Replacements in an antibody Fv against a ParB C-terminal domain protein

The binder covered a charged helical face of its target, a bacterial centromere-binding protein ParB C-terminal domain-containing protein, along with the loops on either side. The structures were modelled, and whether a replacement helped, hurt or left binding alone was also computed rather than measured.

Target sequence: MTSTWKPHEKHGTLSEKDKRELPESVFAFPGKRKEPMTDAGHVRNAIARFDQVQGVTDKDRDLAFQNILAAAKHYGVEVAETNWHQLGKLPHTPNPAH

Starting design: VH: QVQLQQSGAELVRPGTSVKMSCKAAGYTSTNVEFGWIKQRPGHGLEWIGDIVILNGKANYNEKFKVKATLTADTSSVTAYMQLSSLTSEDSAIYYCTRYRYTLLLYWGQGTLVTVSA VL: DIVMTQSPSSLAMSVGQKVTLSCKSSQSFVDDDYKDSLVAWYQQKPGQSPKMLVYFASNRVSGVPDRFIGSGSGTDFTLTISSVQAEDLADYFCQQQDVHSATFGAGTKLELK

Structure prediction before any mutation:
């Protein structure tokens, strides 16, 4: 699975206008334009809220995890999980819903 | 298992600056991010900002953007916070924290700063 | 700006009593894309650093006793201590995390009679 994520740095709280103007490639879910990753804080938020994202399929989640790994590497965010089924709780607590 | 070790207490004069440190003991990865929290008696806890060790990139609470400067030393995996133009309102305990995603799980012991004329 | 309002500011309880601490956010980061706010509860004993008890509103951190029960959604959150113990003497803080706006409540001081 190849990441679609590309860096486009934007700090701080993103308004709905900000989100509409961002390139699709900064989102974990690019086609759905969900979970923008424009700095380390946004990467952490995308990981933390991964299980809360609505209107996405497991194929969307496969891509989103690759995008998260790419953005995390770029911004220096630690990701301990090896697959997205493990997200949604603290480490060592897999998410069996998937 | 990872302890955050903060520098010792500081007694300083108004109008000066102070610099404190936070280090993850026994931790060698540069893929780590530290947050900073202010606590004054009766004022609760305030988030100051955070910094990524790998690249030194910091984010600030707007309230503290002029007061605080966050820096990092990648080779020693150490975060620093400098407070400038000190006043009595800066007298507080300052905690460093290590993020687990958005969670402030690991806290240092705190650095007490006392600003006294 | 987000304000986290905790109540009560303090209370005194006997061992074995049920305690309910309240935390209300002035606004929620819940939108069409999310179900819950990122809310955590912390315990701070005298002379110690804060310690996380609950994350994501209702998940206990490993090793936290079962008597600590987080609940709530939207803007209203609670921490319940089902049977208070002597070692629960502490200040309790709620916290809501956004990307760059970690906001804490003013705290609730729990004392034992």
């Amino acid at each position: 699975m190849t990441s679609t994520w590309k860096p486009h740095e934007k700090h701080g709280t993103l308004s709905e206008k900000d989100k509409r103007e961002l390139p699709e490639s900064v989102f974990a879910f690019p086609g759905k334009r969900k979970e923008p990753m424009t700095d380390a804080g946004h990467v952490r938020n995308a990981i933390a809220r991964f299980d809360q994202v609505q209107g996405v399929t497991d194929k969307d989640r496969d891509l989103a995890f690759q995008n998260i790994l790419a953005a995390a590497k770029h911004y220096g965010v630690e990701v301990a999980e090896t697959n997205w089924h493990q997200l949604g709780k603290l480490p060592h607590t897999p998410n069996p819903a998937h | 298992q990872v302890q955050l070790q903060q520098s010792g207490a500081e007694l300083v004069r108004p109008g000066t600056s102070v610099k404190m440190s936070c280090k993850a003991a026994g931790y060698t990865s540069t893929n780590v991010e530290f947050g900073w929290i202010k606590q004054r008696p009766g004022h609760g806890l305030e988030w100051i900002g955070d910094i990524v060790i790998l690249n030194g990139k910091a984010n600030y609470n707007e309230k503290f953007k002029v007061k605080a400067t966050l820096t990092a030393d990648t080779s020693s995996v150490t975060a620093y916070m400098q407070l400038s133009s000190l006043t009595s309102e800066d007298s507080a305990i300052y905690y460093c924290t290590r993020y687990r995603y958005t969670l402030l799980l690991y806290w240092g012991q705190g650095t007490l700063v006392t600003v006294s004329a | 700006d987000i304000v986290m309002t905790q109540s009560p500011s303090s209370l005194a309880m006997s061992v074995g009593q049920k305690v309910t601490l309240s935390c209300k956010s002035s606004q929620s980061f819940v939108d069409d894309d999310y179900k819950d706010s990122l809310v955590a509860w912390y315990q701070q004993k005298p002379g110690q650093s804060p310690k996380m008890l609950v994350y994501f509103a209702s998940n206990r951190v490993s090793g936290v006793p079962d008597r600590f029960i987080g609940s709530g959604s939207g803007t209203d959150f609670t921490l319940t201590i089902s049977s208070v113990q002597a070692e629960d003497l502490a200040d309790y803080f709620c916290q809501q995390q956004d990307v760059h706006s970690a906001t804490f409540g003013a705290g609730t001081k729990l004392e034992l009679k």

Numbering runs sequentially along each chain; binder residues carry VH or VL, and all others belong to the target. At the start, the third VH loop lay against the helix bearing R44, I47 and A48 and reached across to E78, E81 and L90. The other VH loops covered G76, while VL touched E35, R49 and their surroundings. Each trial was made from, and compared with, the best design so far, called the reference.

1. VH N31Y + VH V52N was predicted to destabilize the complex. VH N31 had rested on G76 and hydrogen-bonded to the V77 backbone, whereas the tyrosine found no lasting partner. VH N52 traded packing on G76 for hydrogen bonds to the Y75 and G76 backbone, apparently without making up the loss.

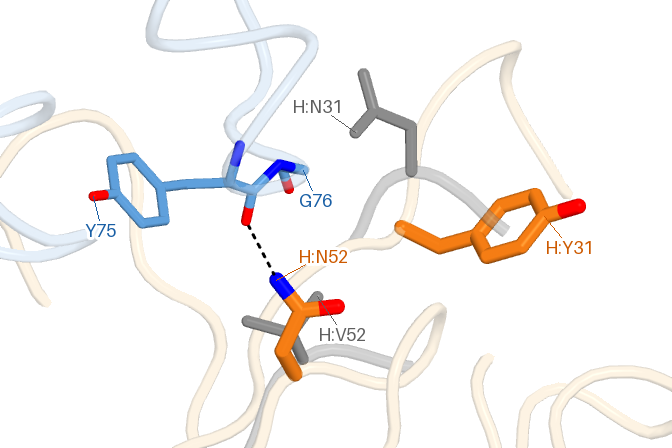
VH N31Y + VH V52N near target Y75 and G76, with the old binder laid onto the new pose, old side chains gray, new ones orange and target residues blue. In every panel, a dashed line is a polar contact in that particular model; the text goes by what most predictions agree on, which may be fewer bonds.

2. VH Y101K + VL D36Q + VL S37Q was predicted to destabilize the complex severely, and no reliable pose emerged. VH Y101 had packed against I47 and hydrogen-bonded to E81, and the VL D36 backbone had bonded to R49. Losing the ring is a plausible cause, though it was not isolated.

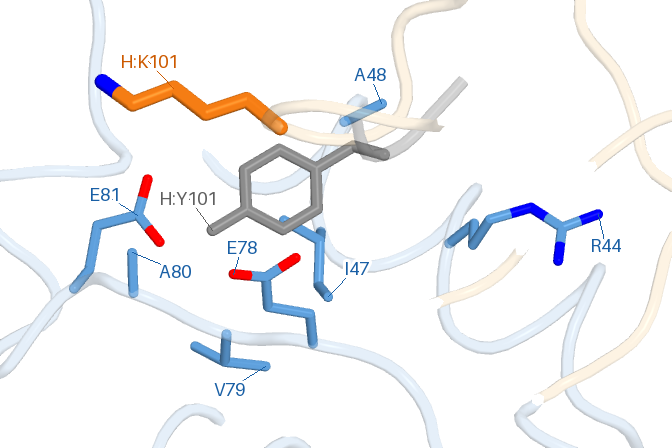
VH Y101K with target R44, I47, A80 and E81.

3. For VH Y27I + VH V32S + VL Y34R, a large destabilization was predicted. The binder could not be placed with confidence. Both VH residues had been peripheral, but VL Y34 had bonded to E35 and lain against R49 and Q52, where an arginine might be repelled by R49.

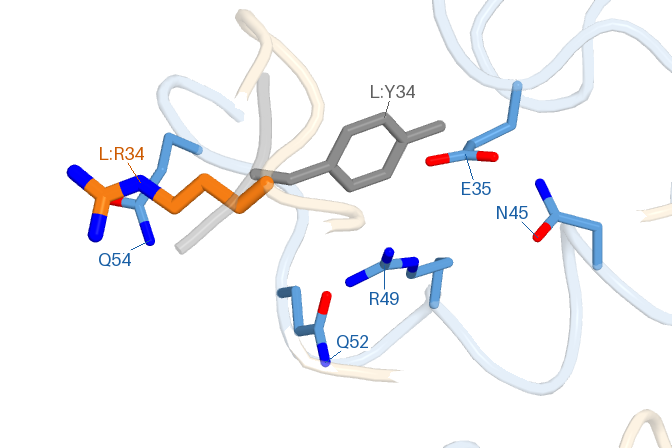
VL Y34R with target E35, R49 and Q52.

4. VH T102N + VL F56Y was predicted to stabilize the complex and became the reference. VH N102 stayed on R44 but left A48, while VL Y56 packed against R49 and L90, where the phenylalanine had only grazed the target. VH Y101 also gained hydrogen bonds to the Q86 and G88 backbone, suggesting a better-seated loop.

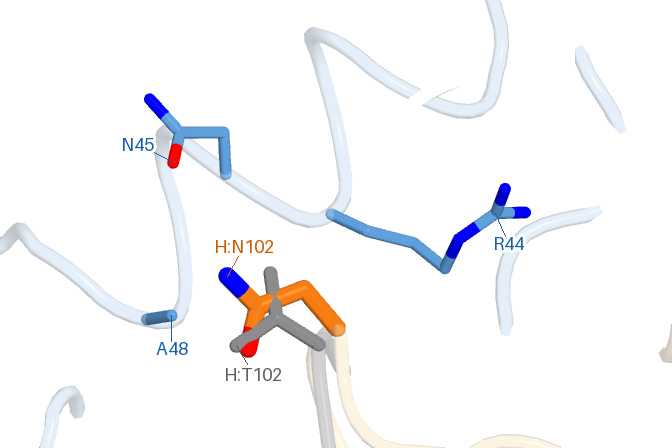
VH T102N with target R44, N45 and A48.

5. With VH Y99Q + VH Y101E, the complex was predicted to be far less stable, and no trustworthy pose remained. VH Y99 had lain on R44, and VH Y101 among I47, A48, E81 and L90. Glutamate there would probably sacrifice nonpolar packing and face the like charge of E81.

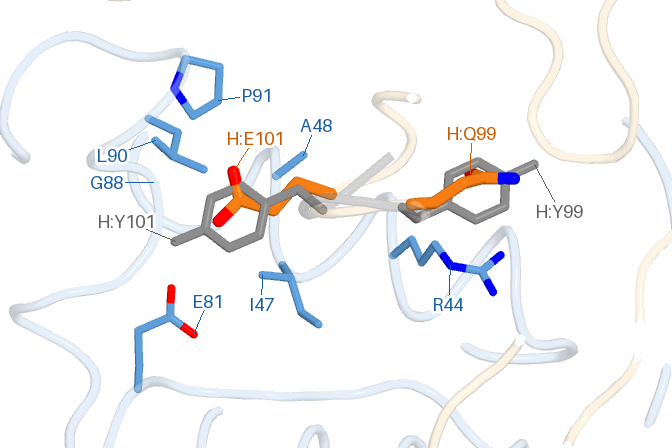
VH Y99Q + VH Y101E with target R44, I47, E81 and L90.

6. VL Y55I + VL S62N was predicted to be destabilizing. VL I55 kept L90 but lost the tyrosine's packing and hydrogen bond with H92, and VL N62 only brushed H92, where serine had packed against it and P91. The pose shifted, perhaps because this loop was held more loosely.

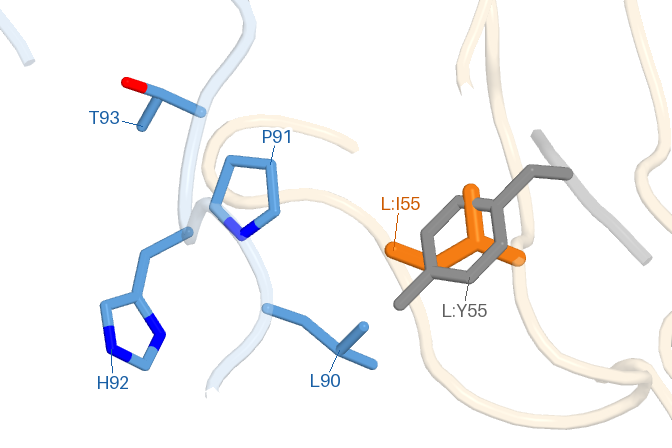
VL Y55I with target L90, P91 and H92.

7. VH E33D + VL Y56F left predicted stability about the same, so the reference stood. The shorter VH D33 still formed the salt bridge to R44, and VL F56 moved from R49 and L90 to A48. The tolerated return to phenylalanine hints that VH T102N mattered more in trial 4, though the accompanying replacement clouds that comparison.

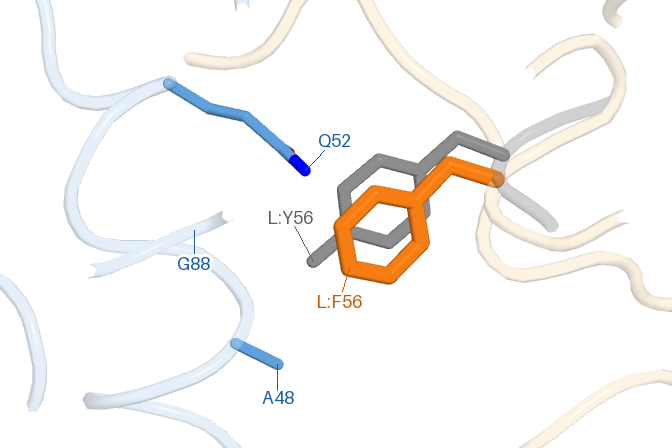
VL Y56F near target A48, Q52 and G88, with the old binder laid onto the new pose.

8. VH R98N + VL S62Y was predicted to destabilize the complex. Neutral VH N98 lost the salt bridge to E78, and VL Y62, despite its size, only skimmed H92 and T93 instead of packing against P91 and H92. Either loss could account for the result.

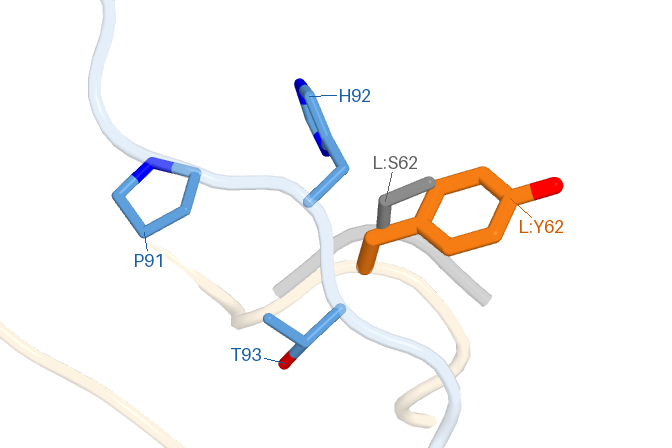
VL S62Y with target P91, H92 and T93.

9. The prediction for VL D32S + VL Y34F + VL N59S was a less stable complex. The serines replaced marginal contacts with none that persisted. VL F34 still lay on R49 and Q52 but lacked the hydroxyl that had bonded to E35. The pose moved, and VH N31 lost its bonds to the A72 and V77 backbone.

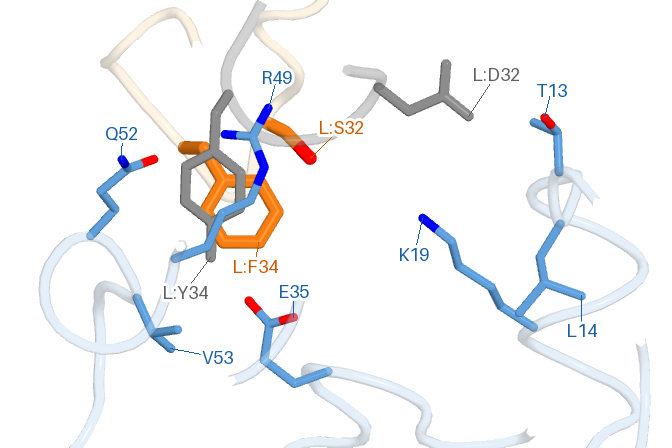
VL D32S + VL Y34F with target K19, E35, R49 and Q52.

10. VH R100S + VH Y101H lowered the predicted stability of the complex. VH S100 gave up a salt bridge to E81. VH H101 retained I47, L90 and the hydrogen bond to E81 but lost A48, Q86, G88 and K89, as though the smaller ring only partly filled the site.

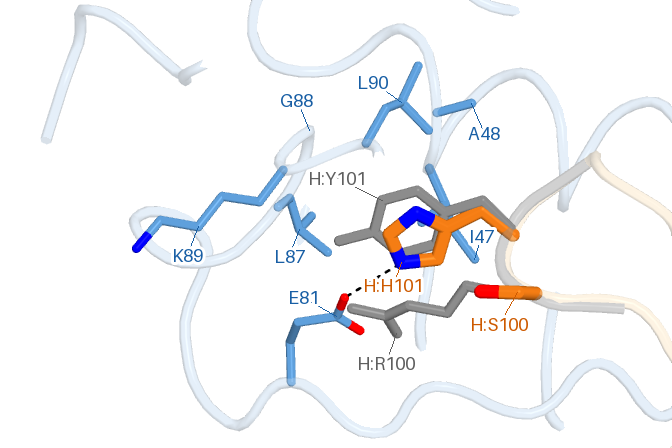
VH R100S + VH Y101H with target I47, E81, G88 and L90.

11. VH V32Y + VL Y55Q + VL Y56W was predicted to destabilize the complex greatly, leaving no dependable pose. The two VL tyrosines had together covered R49, L90 and H92. Removing one ring may have cost packing, while the two enlarged side chains may have crowded the interface.

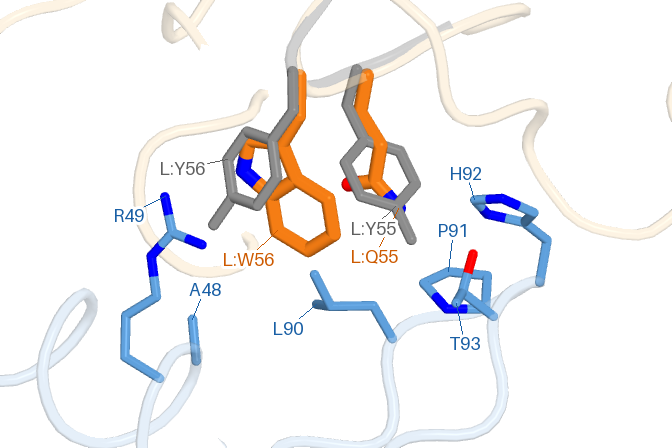
VL Y55Q + VL Y56W near target R49, L90 and H92, with the variant laid onto the earlier pose.

12. A sharp destabilization was predicted for VH N102R + VL D36S + VL V99I. VH N102 had touched R44, VL D36 had paired with R49, and VL V99 had sat against G41. With no credible pose the cause is uncertain, but adding positive charge and removing negative charge beside two target arginines seems unfavorable.

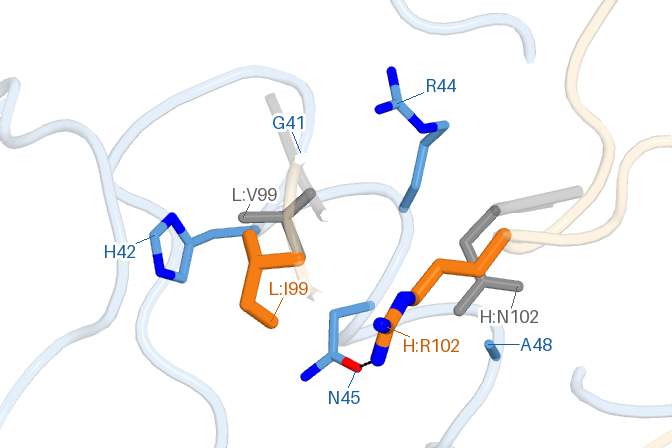
VH N102R + VL V99I with target G41, R44 and A48.

13. VH R98K + VL Y55F + VL V61F was predicted to stabilize the complex, and all three were carried forward. VH K98 preserved the salt bridge to E78. VL F55 moved from L90 and H92 onto P91, and VL F61 packed against that proline, which valine had scarcely reached. Aromatic rings stack well on proline, which may explain the gain.

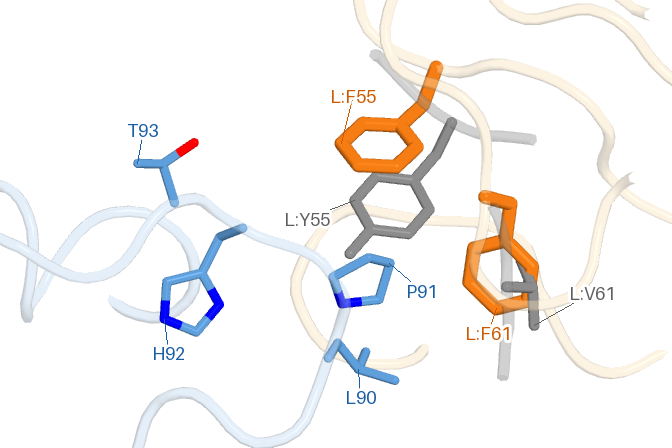
VL Y55F + VL V61F with target L90, P91 and H92.

14. VL S62G + VL D98E + VL H100S was predicted to destabilize the complex. The first two positions made only glancing contacts before and after. VL S100 exchanged the histidine's packing and hydrogen bond with H11 for a bond to D39, and the binder shifted, breaking the VH N31 bonds to A72 and V77.

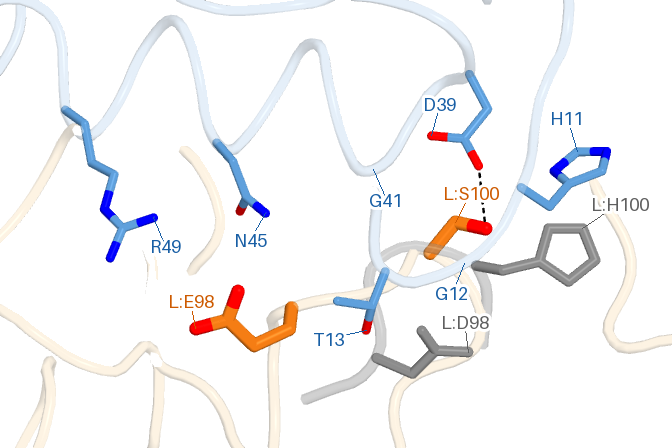
VL D98E + VL H100S with target H11, D39, N45 and R49.

15. Predicted stability fell with VH V52A + VH Y99L + VL F61L. VH A52 and VH L99 still met G76 and R44, respectively, but VL L61 hardly reached P91, consistent with a preference for a ring there. In the altered pose, VH Y101 also lost its bond to the G88 backbone.

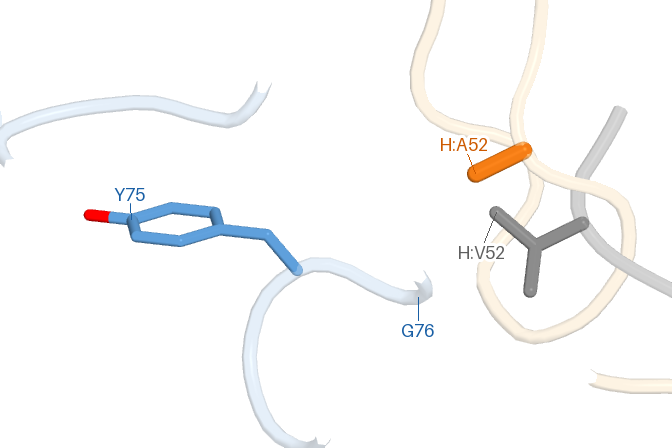
VH V52A with target Y75 and G76.

16. VH E33N + VL F61P + VL D98W was computed to be destabilizing. VH N33 lost the salt bridge to R44, and VL P61 most of the contact with P91. The pose shifted, and neither a backbone bond from VL W98 to N45 nor new salt bridges elsewhere appeared to compensate.

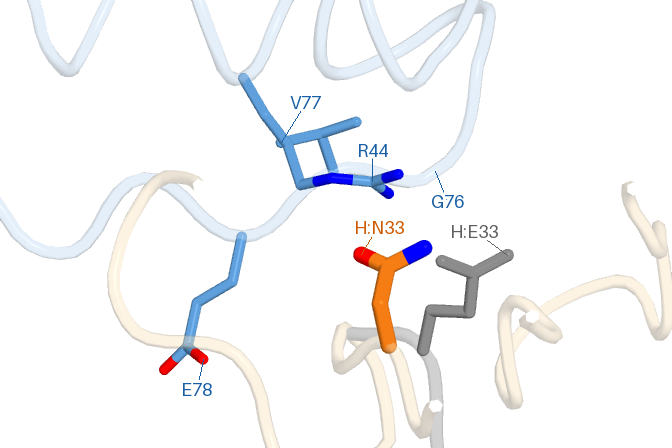
VH E33N with target R44, G76, V77 and E78.

17. VH E33R + VL Y34F + VL Y56H was predicted to destabilize the complex. VH R33 put a positive charge beside R44, probably turning attraction into repulsion. VL F34 lost hydrogen bonds to E35 and the V53 backbone, while VL H56 left R49 for Q52 and the A48 backbone as the binder moved.

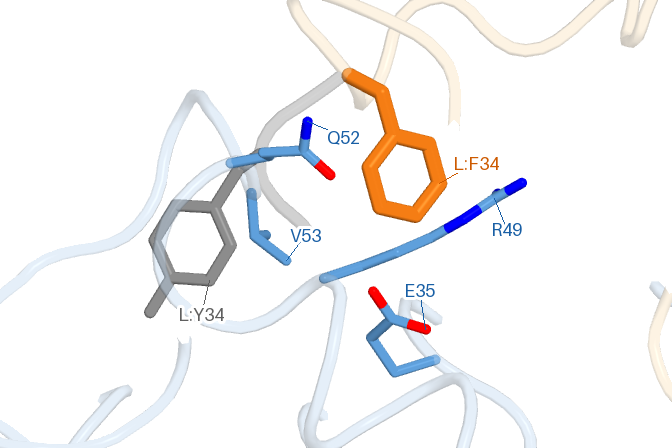
VL Y34F near target E35, R49, Q52 and V53, with the old binder laid onto the new pose.

18. VH S29N + VL V30M + VL D32I was predicted to stabilize the complex and became the reference. VH N29 remained at the fringe of E78, and VL M30 had no steady partner. VL I32 packed against E16, giving up the aspartate's contacts with L14, K19 and H42. These contacts do not readily explain the improvement.

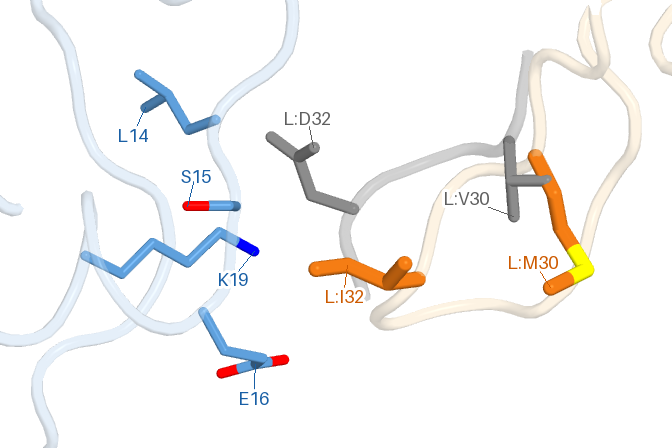
VL V30M + VL D32I near target L14, E16 and K19, with the old binder laid onto the new pose.

The best design combined the replacements from trials 4, 13 and 18. It was predicted to form a far more stable complex than the start, with moderate confidence in the modelled interface.

Final design: VH: QVQLQQSGAELVRPGTSVKMSCKAAGYTNTNVEFGWIKQRPGHGLEWIGDIVILNGKANYNEKFKVKATLTADTSSVTAYMQLSSLTSEDSAIYYCTKYRYNLLLYWGQGTLVTVSA VL: DIVMTQSPSSLAMSVGQKVTLSCKSSQSFMDIDYKDSLVAWYQQKPGQSPKMLVFYASNRFSGVPDRFIGSGSGTDFTLTISSVQAEDLADYFCQQQDVHSATFGAGTKLELK

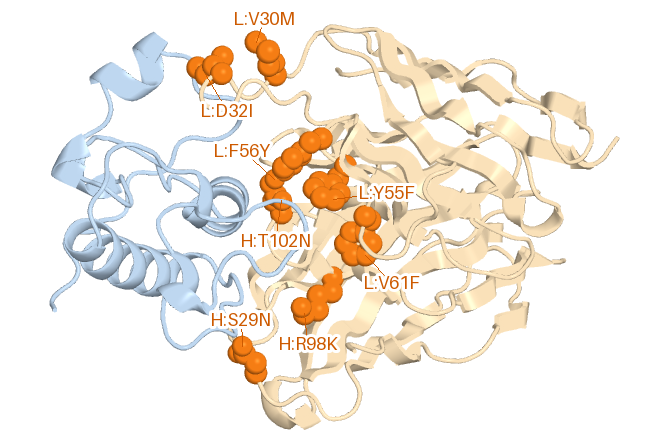
The whole final complex, with the target pale blue, the binder pale orange and side chains that differ from the start as orange spheres.

The predictions favored a binder centered on a tyrosine at VH 101, packing among I47, A48 and L90 while hydrogen-bonding to E81 and nearby backbone. Around it they favored complementary charges: an acid at VH 33 for R44, another at VL 36 for R49, and basic residues at VH 98 and VH 100 for E78 and E81. VH Y99 and a compact, neutral VH N102 suited the surface of R44, while VH N31 bonded to exposed target backbone.

On the VL side, they favored tyrosine at VL 34 for its bond to E35, phenylalanine or tyrosine at VL 56, and aromatic rings at VL 55 and VL 61 near P91 and H92, although VL F61 made no steady contact in the final model. Because replacements always came in groups, each preference is an inference. The predictions argued against adding positive charge beside R44 or R49, neutralizing the central salt bridges, or trading the interface's aromatic rings for smaller or charged side chains.